Scientist: This site mixes greasy side chains, charged ones and exposed backbone, so a binder has to cover hydrocarbon without stranding polar groups away from water. The target is an excisionase-family DNA binding domain from Mycobacteriaceae, and the binder is a nanobody, numbered sequentially along its chain.

Target: MTVEANTLAAQIAALITAAQVATTPSPREPLVPTLFTVPEAAKHLRCAESTVWQLLRARELRSTRVGRRRFIPADAITEYLAGMSA

Starting nanobody: EVQLVESGGGLVQPGGSLRLSCAASGRTDSIGKLGWFRQAPGQEREFVALIAVILDTTDYSDSAKGRFTISRDNAKNTVYLQMNSLKPEDTGVYFCAAKGKGVDSPIYWGQGTQVTVSS

Backbone model:
């Protein structure tokens, strides 16, 4: 009796957890596109700010302008780190 | 406008070592990443190692970690792959690859050098 009740409760808990995962908004917080400043990109890449400027000058790292400021989109960093696809 | 020539392949016994070289020529200042790929017969070409020139970082496949080391000599425009503890499954043609600077730059490939690990 008690063993069966505990097993059923575990099964119900697993179903509730699965349903909660399925209804949880996907994913990522935040959903807003992330733009890094040069210092923030350097921190993310674990390199010097001058290295980020070298990457930008060499067009290794994509950037965008917002007003008069230059920013690095988060997906530009992901693209750079993806390396070489064959 | 980049040419790549590999050398250093050959026949080696299991547990042995080889050092591959790749000499780059042409517009070598346009290279952003250098790497090594390999292909066994009947298999897709697979990533082995890369080095990002400006960031000066390396990356390895799971099968290469701990056994292979990629390095670069700027003065000679040459990239190396030191392969230690070789196994028969490392057998294949090893290709040097270079990706130009810029997100849409092409990948240049060498002709490949054969590595055979067999007793």
């Amino acid at each position: 009796m008690t063993v069966e009740a505990n097993t059923l409760a575990a099964q119900i808990a697993a179903l509730i957890t699965a349903a909660q995962v399925a209804t949880t908004p996907s994913p990522r917080e935040p959903l807003v596109p992330t733009l890094f400043t040069v210092p923030e990109a350097a921190k993310h890449l674990r390199c010097a700010e001058s290295t980020v400027w070298q990457l930008l000058r060499a067009r290794e790292l994509r950037s965008t302008r917002v007003g008069r400021r230059r920013f690095i989109p988060a997906d530009a960093i992901t693209e750079y780190l993806a390396g070489m696809s064959a | 406008e980049v040419q790549l020539v590999e050398s250093g392949g050959g026949l080696v016994q299991p547990g042995g070592s080889l050092r591959l070289s790749c000499a780059a020529s042409g517009r070598t200042d346009s290279i952003g990443k250098l790497g090594w790929f390999r292909q066994a017969p009947g298999q897709e070409r697979e990533f082995v190692a890369l080095i990002a020139v400006i960031l000066d970082t390396t990356d390895y496949s799971d099968s290469a970690k701990g056994r292979f080391t990629i390095s670069r000599d700027n003065a000679k425009n040459t990239v190396y792959l030191q392969m230690n503890s070789l196994k028969p499954e490392d057998t294949g043609v090893y290709f040097c690859a270079a990706k130009g600077k810029g997100v849409d730059s092409p990948i240049y490939w060498g002709q490949g050098t054969q590595v055979t690990v067999s007793s």

Colleague: All structures and binding outcomes here are computed, not measured. Each variant is compared with the working design, the best up to that point.

Scientist: What about glutamine in place of Ile107, a CDR3 residue resting on the target's Met84?

Colleague: Predicted binding is unchanged. Gln107 finds no lasting partner, while binder Lys33 gains a hydrogen bond to the backbone of target Ala82. The isoleucine seems dispensable, but the starting design stays.

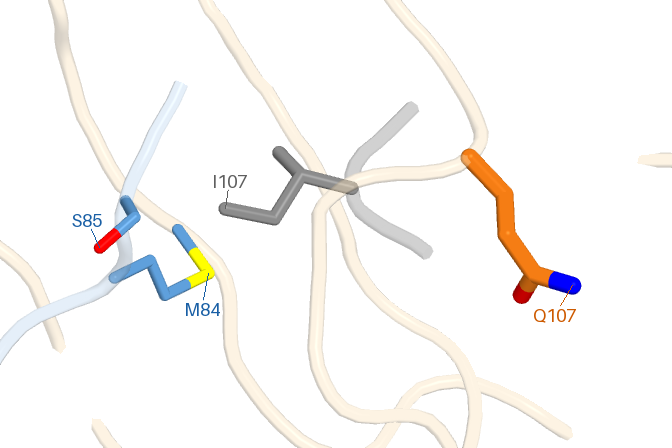
Glutamine in place of Ile107 near target Met84 and Ser85, with the old side chain gray, the new orange and the target blue. Throughout, dashed lines are the polar contacts of just the one model drawn; some don't hold up in repeat predictions, and the text doesn't count them.

Scientist: Lys101 in CDR3 lies against the target's Ala58 and Glu60. And phenylalanine in its place?

Colleague: That is predicted to be harmful, and no reliable binding pose emerges. Perhaps the lysine's positive charge is useful beside Glu60. We keep it.

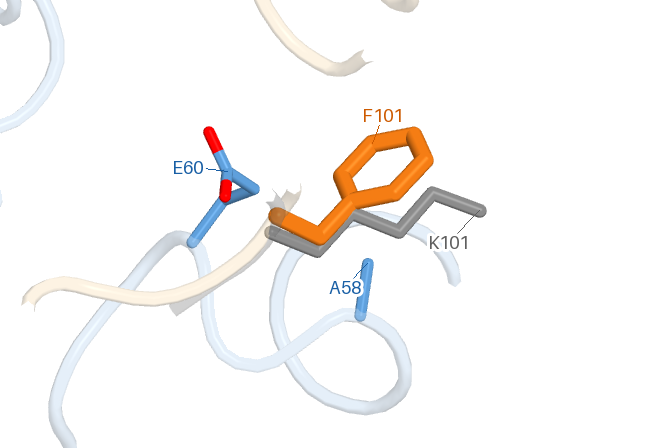
Phenylalanine in place of Lys101, with target Ala58 and Glu60.

Scientist: In CDR1, take asparagine in place of Gly32, which grazes target Glu60, and tryptophan in place of Lys33. That lysine touches target Tyr80, Gly83 and Met84 and hydrogen-bonds to Tyr80's backbone.

Colleague: Computed binding goes down sharply, with no dependable pose, so both are dropped. Tryptophan may be unable to mimic lysine's slender reach to the backbone, though either mutation could be responsible.

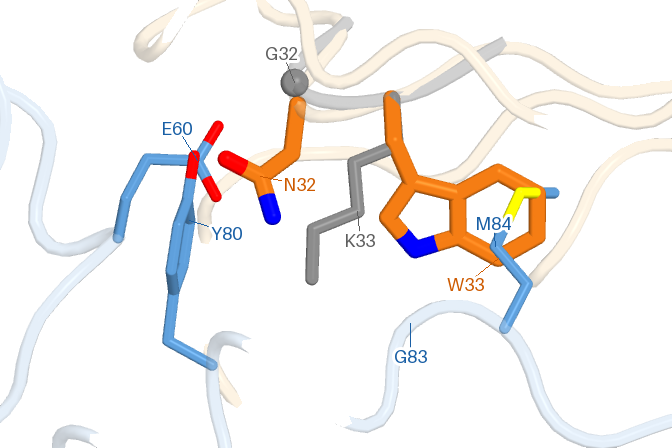
Tryptophan in place of Lys33 and asparagine in place of Gly32, overlaid on the earlier pose with target Glu60, Tyr80, Gly83 and Met84.

Scientist: How about leucine in place of Lys99, which leans on target Met84 from CDR3?

Colleague: Predicted binding is greatly reduced and the pose becomes uncertain. Leucine generally suits methionine, so I suspect lysine's length, flexibility or charge matters here. Lys99 stays.

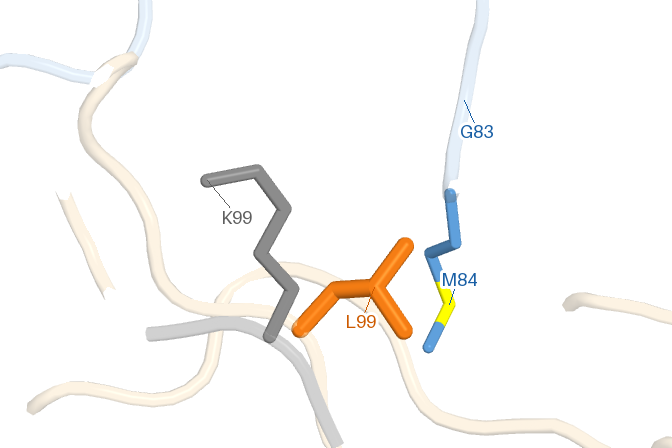
Leucine in place of Lys99, overlaid on the earlier pose with target Gly83 and Met84.

Scientist: Next door, Ala98 only brushes target Met84. What does glutamate in its place do?

Colleague: It is predicted to be helpful, and joins the working design. Glu98 itself hardly reaches Met84, but binder Gly102 trades its backbone hydrogen bond with target Arg59 for one to Glu60. Any benefit is probably indirect, through the shape of CDR3.

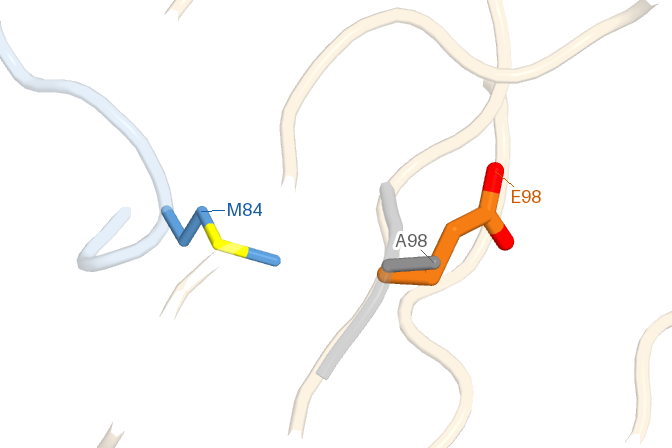
Glutamate in place of Ala98, with target Met84.

Scientist: Ile54 in CDR2 sits against Gln54 and Leu55 on a target helix. Suppose we put lysine in its place?

Colleague: Computed binding goes down a long way, and no convincing pose remains. A charge probably fits poorly against the target's leucine, where isoleucine offers compact hydrocarbon. We keep Ile54.

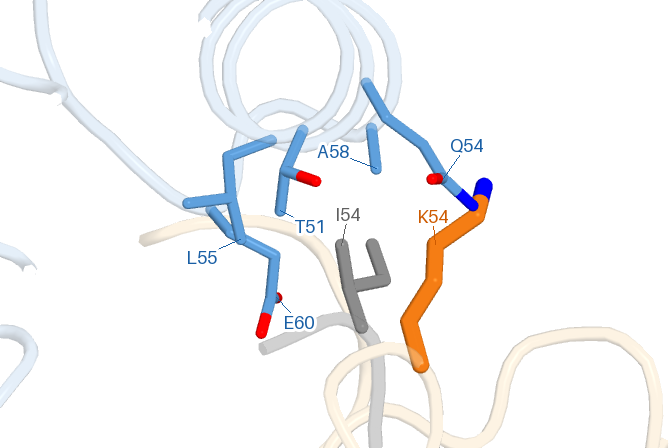
Lysine in place of Ile54, overlaid on the earlier pose with target Thr51, Gln54, Leu55, Ala58 and Glu60.

Scientist: And alanine in place of Gly35, a CDR1 residue just within reach of target Met84?

Colleague: The mutation is predicted to be harmful, so glycine stays. Ala35 does press on Met84, but an added contact need not be a gain: the methyl may take up room that the methionine needs.

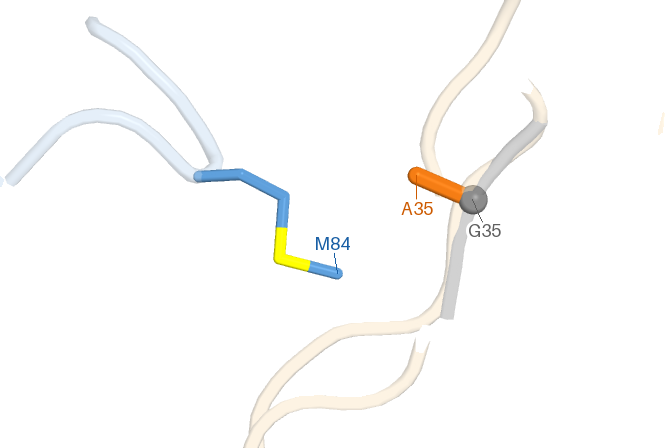
Alanine in place of Gly35 beside target Met84, with the old binder overlaid on the new pose.

Scientist: Thr57 in CDR2 has no stable contact with the target. What happens with arginine in its place?

Colleague: Predicted binding is improved, and Arg57 enters the working design. It hydrogen-bonds to the backbone of target Leu45, presumably because its long side chain carries a donor to a carbonyl that threonine cannot reach.

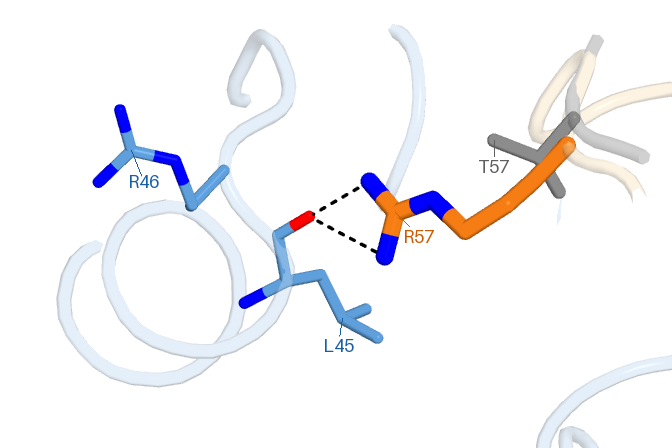
Arginine in place of Thr57, with target Leu45 and Arg46.

Scientist: Now isoleucine in place of Val103, whose backbone pairs with that of target Arg59, together with glutamine in place of Ile107, on target Met84?

Colleague: Computed binding goes up, and both carry forward. Ile103 keeps the backbone pairing and reaches target Arg62. Gln107 touches Met84 and hydrogen-bonds to the backbone of target Ser85. Binder framework residues Phe37 and Trp109 meet the target's last residue, Ala86, although binder Ala97 leaves Met84. Wider coverage may explain the gain. Glutamine alone was neutral earlier, but in a different background, so the credit stays with the pair.

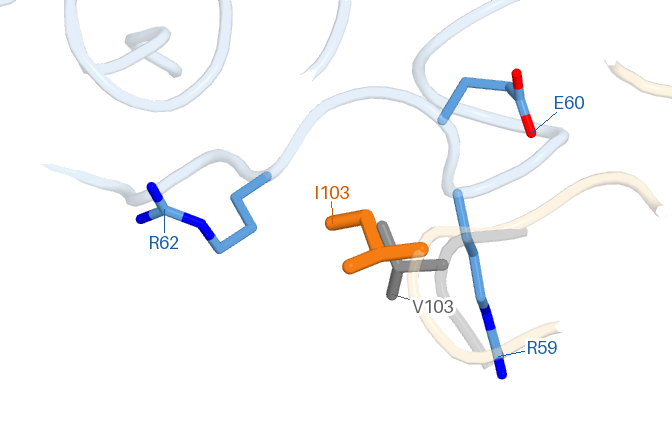
Isoleucine in place of Val103, with target Arg59, Glu60 and Arg62.

Scientist: Consider phenylalanine in place of Ile54, on target Gln54 and Leu55, plus leucine in place of Gly100, which skims target Glu60 from CDR3.

Colleague: Together they are predicted to be very harmful, leaving no trustworthy pose. Either the ring crowds the helix or the loop needs its glycine, or perhaps both. Neither is kept.

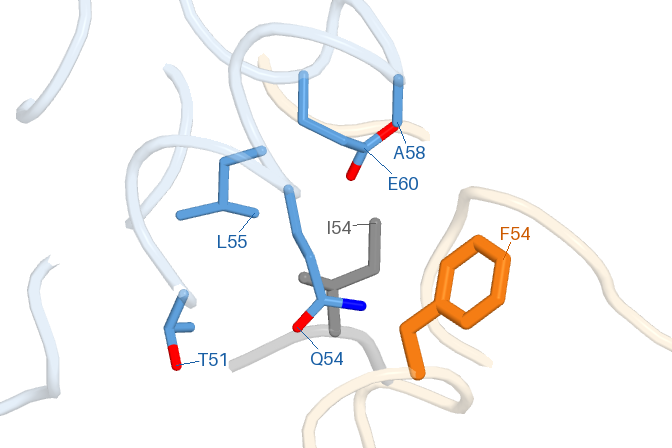
Phenylalanine in place of Ile54, overlaid on the earlier pose with target Thr51, Gln54, Leu55, Ala58 and Glu60.

Scientist: What if alanine goes back in place of Glu98, which scarcely meets target Met84?

Colleague: The reversal is predicted to be harmless, and alanine makes the same faint contact. Glu98 stays, but its earlier advantage seems to depend on the surrounding sequence.

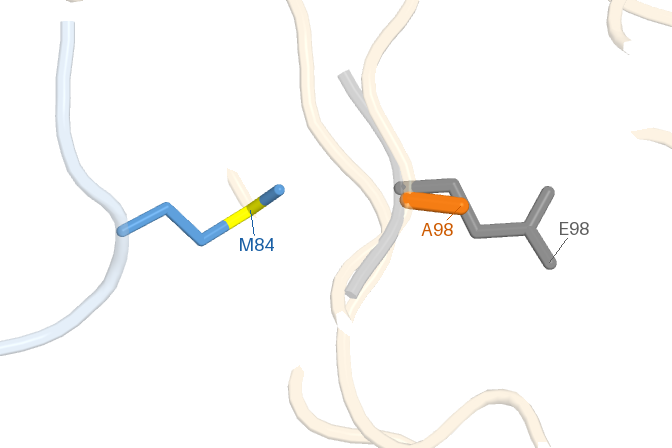
Alanine in place of Glu98, with target Met84.

Scientist: Ile103 pairs with the backbone of target Arg59 and lies on Arg62. How does arginine fare in its place?

Colleague: Predicted binding is reduced, so isoleucine remains. Arg103 holds neither contact, and binder Phe37 and Leu50 lose touch with target Met84 and Gly83, respectively. Repulsion from the target's arginines is a plausible cause.

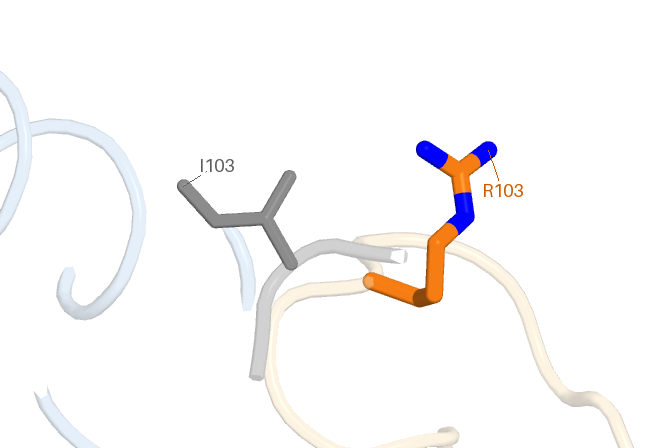
Arginine in place of Ile103, with the old binder overlaid on the new pose and no target residue near enough to draw.

Scientist: Ala52 in CDR2 makes only glancing contact with target Tyr80. And phenylalanine in its place?

Colleague: Computed binding goes up, and the working design takes Phe52. The ring lies against target Tyr80, Leu81 and Gly83, probably covering a hydrophobic patch that alanine leaves open.

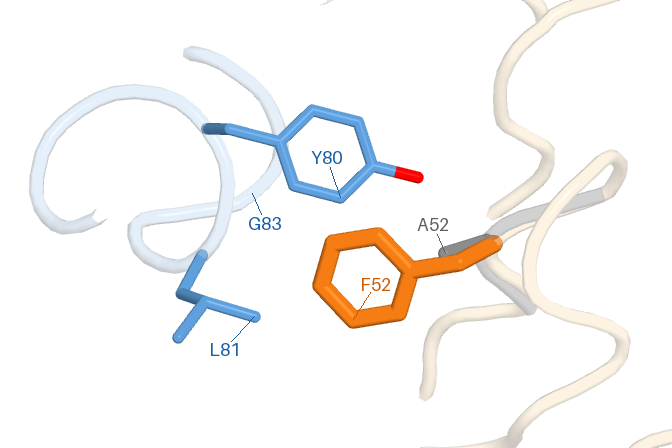
Phenylalanine in place of Ala52, with target Tyr80, Leu81 and Gly83.

Scientist: Lys101 now rests only on target Ala58. What does phenylalanine in its place do in this background?

Colleague: This time predicted binding is unchanged, and the ring also rests on Ala58. With the Glu60 contact already gone and more support elsewhere, the lysine may matter less. The working design retains it.

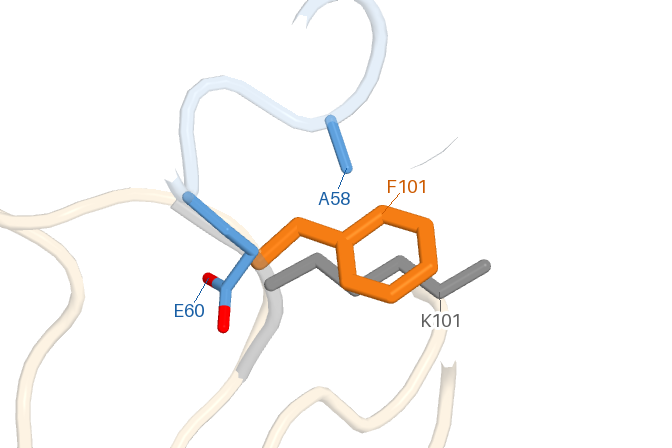
Phenylalanine in place of Lys101, with target Ala58 and Glu60.

Scientist: Take lysine in place of Gly35, at the edge of target Met84, and aspartate in place of Phe52, on target Tyr80, Leu81 and Gly83.

Colleague: Predicted binding is severely reduced, with no credible pose, and both are discarded. Each puts a charge against a largely nonpolar surface, and position 35 already seems cramped, but their effects cannot be separated.

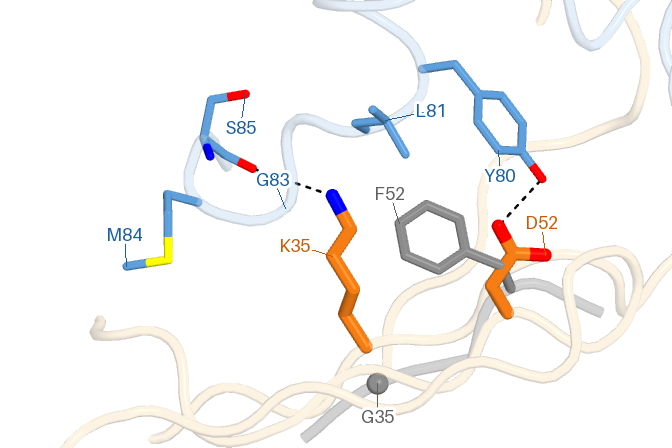
Aspartate in place of Phe52 and lysine in place of Gly35, with target Tyr80, Leu81, Gly83, Met84 and Ser85.

Scientist: With Phe52 present, what about alanine in place of Glu98, still barely at target Met84?

Colleague: Again it is predicted to be harmless. Binder Lys99 and Lys101 pick up target Met84 and Glu60, respectively, while binder Leu50 loses Met84. These shifts apparently balance out, and Glu98 remains.

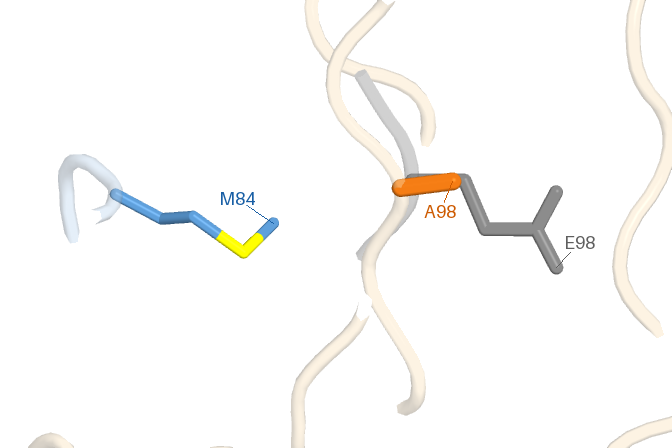
Alanine in place of Glu98, with target Met84.

Scientist: Suppose phenylalanine in place of Ile54, on target Gln54 and Leu55, comes with glutamate in place of Gly100, which grazes target Glu60?

Colleague: Computed binding goes down steeply, so neither is adopted. Phe54 spreads onto target Ala58 and Glu60, while Glu100 has no steady partner. Binder Lys33 and Arg57 lose hydrogen bonds to the backbone of target Gly83 and Arg46, and Phe52 leaves Gly83. The ring may displace the binder, or Glu60 may repel the new glutamate. Both Phe54 variants also replace Gly100, so the cause stays open.

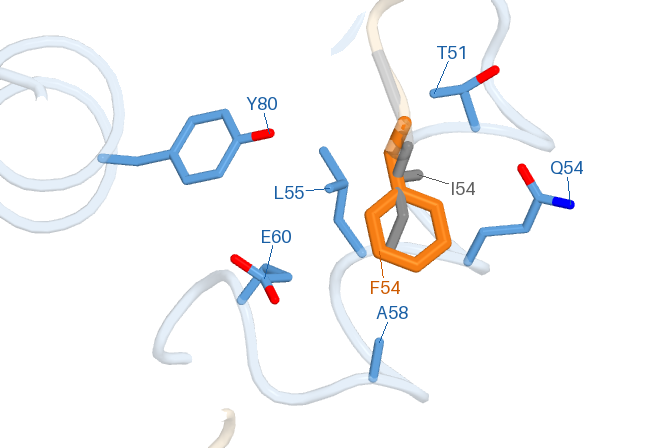
Phenylalanine in place of Ile54, with target Thr51, Gln54, Leu55, Ala58, Glu60 and Tyr80.

Scientist: Asp56 in CDR2 has no regular partner on the target. And arginine in its place?

Colleague: Predicted binding is unchanged, and we stay with aspartate. Arg56 finds no partner either, so this position probably faces solvent, where reversing the charge matters little.

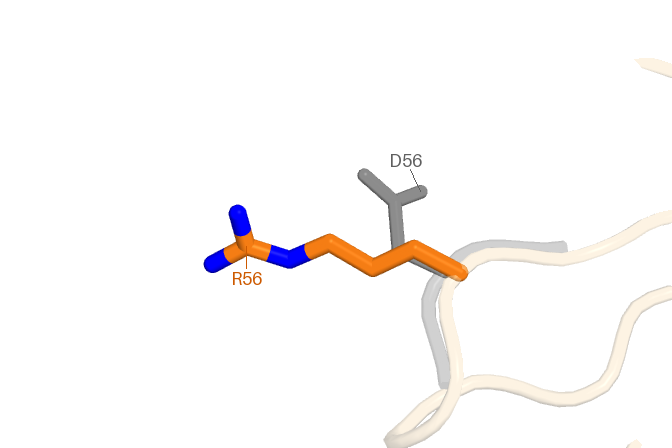
Arginine in place of Asp56, with no target residue near enough to draw.

Scientist: What about valine in place of Phe52, the ring on target Tyr80, Leu81 and Gly83?

Colleague: That is predicted to be strongly harmful. Val52 reaches only Tyr80. Binder Leu50 leaves target Met84, and binder Arg57 and Gly102 lose hydrogen bonds to the backbone of target Arg46 and Ala58. Being hydrophobic is apparently not enough, and the ring's breadth may help seat the whole interface. Phe52 stays.

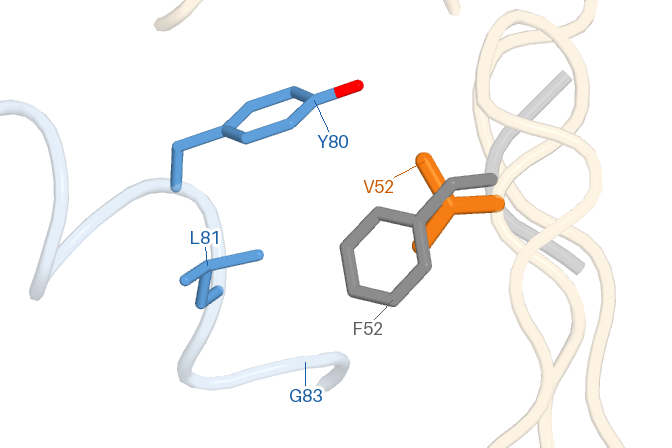
Valine in place of Phe52, with target Tyr80, Leu81 and Gly83.

Scientist: Which design comes out best overall?

Colleague: The one carrying Phe52, Arg57, Glu98, Ile103 and Gln107. Its predicted binding is greatly improved over the start, and its interface is modelled with confidence.

Final nanobody: EVQLVESGGGLVQPGGSLRLSCAASGRTDSIGKLGWFRQAPGQEREFVALIFVILDRTDYSDSAKGRFTISRDNAKNTVYLQMNSLKPEDTGVYFCAEKGKGIDSPQYWGQGTQVTVSS

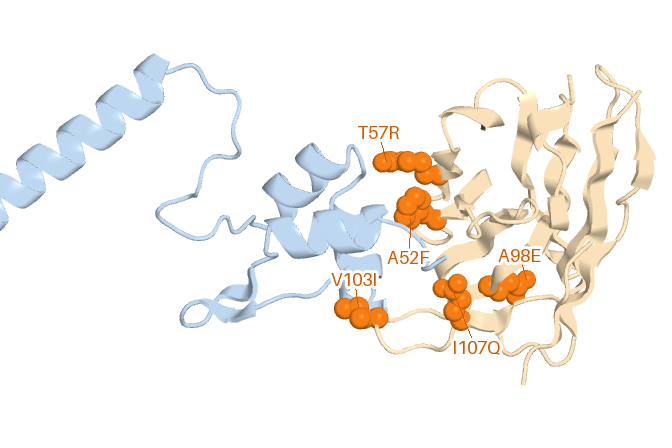
The final complex, with the target pale blue, the binder pale orange and the side chains that differ from the start as orange spheres.

Scientist: So what does this target want from a binder?

Colleague: The predictions favor hydrophobic cover combined with hydrogen bonds to exposed backbone. The binder's Phe52 supplies a broad ring for target Tyr80 and Leu81, its Ile54 a compact side chain for target Leu55, and its Phe37 and Leu50 a surface for target Met84. Long donors at binder 33 and 57 reach the target's backbone, while Gly102, Ile103 and Gln107 add further backbone bonds from CDR3.

They also favor keeping binder Gly35 and Lys99, and Gly100 is safest left alone. Positions 56, 98 and 101 look more forgiving once the rest is in place. The things to avoid are a small side chain at 52, added bulk at 35, and positive charge at 54 or 103, where it would face the target's leucine or its arginines.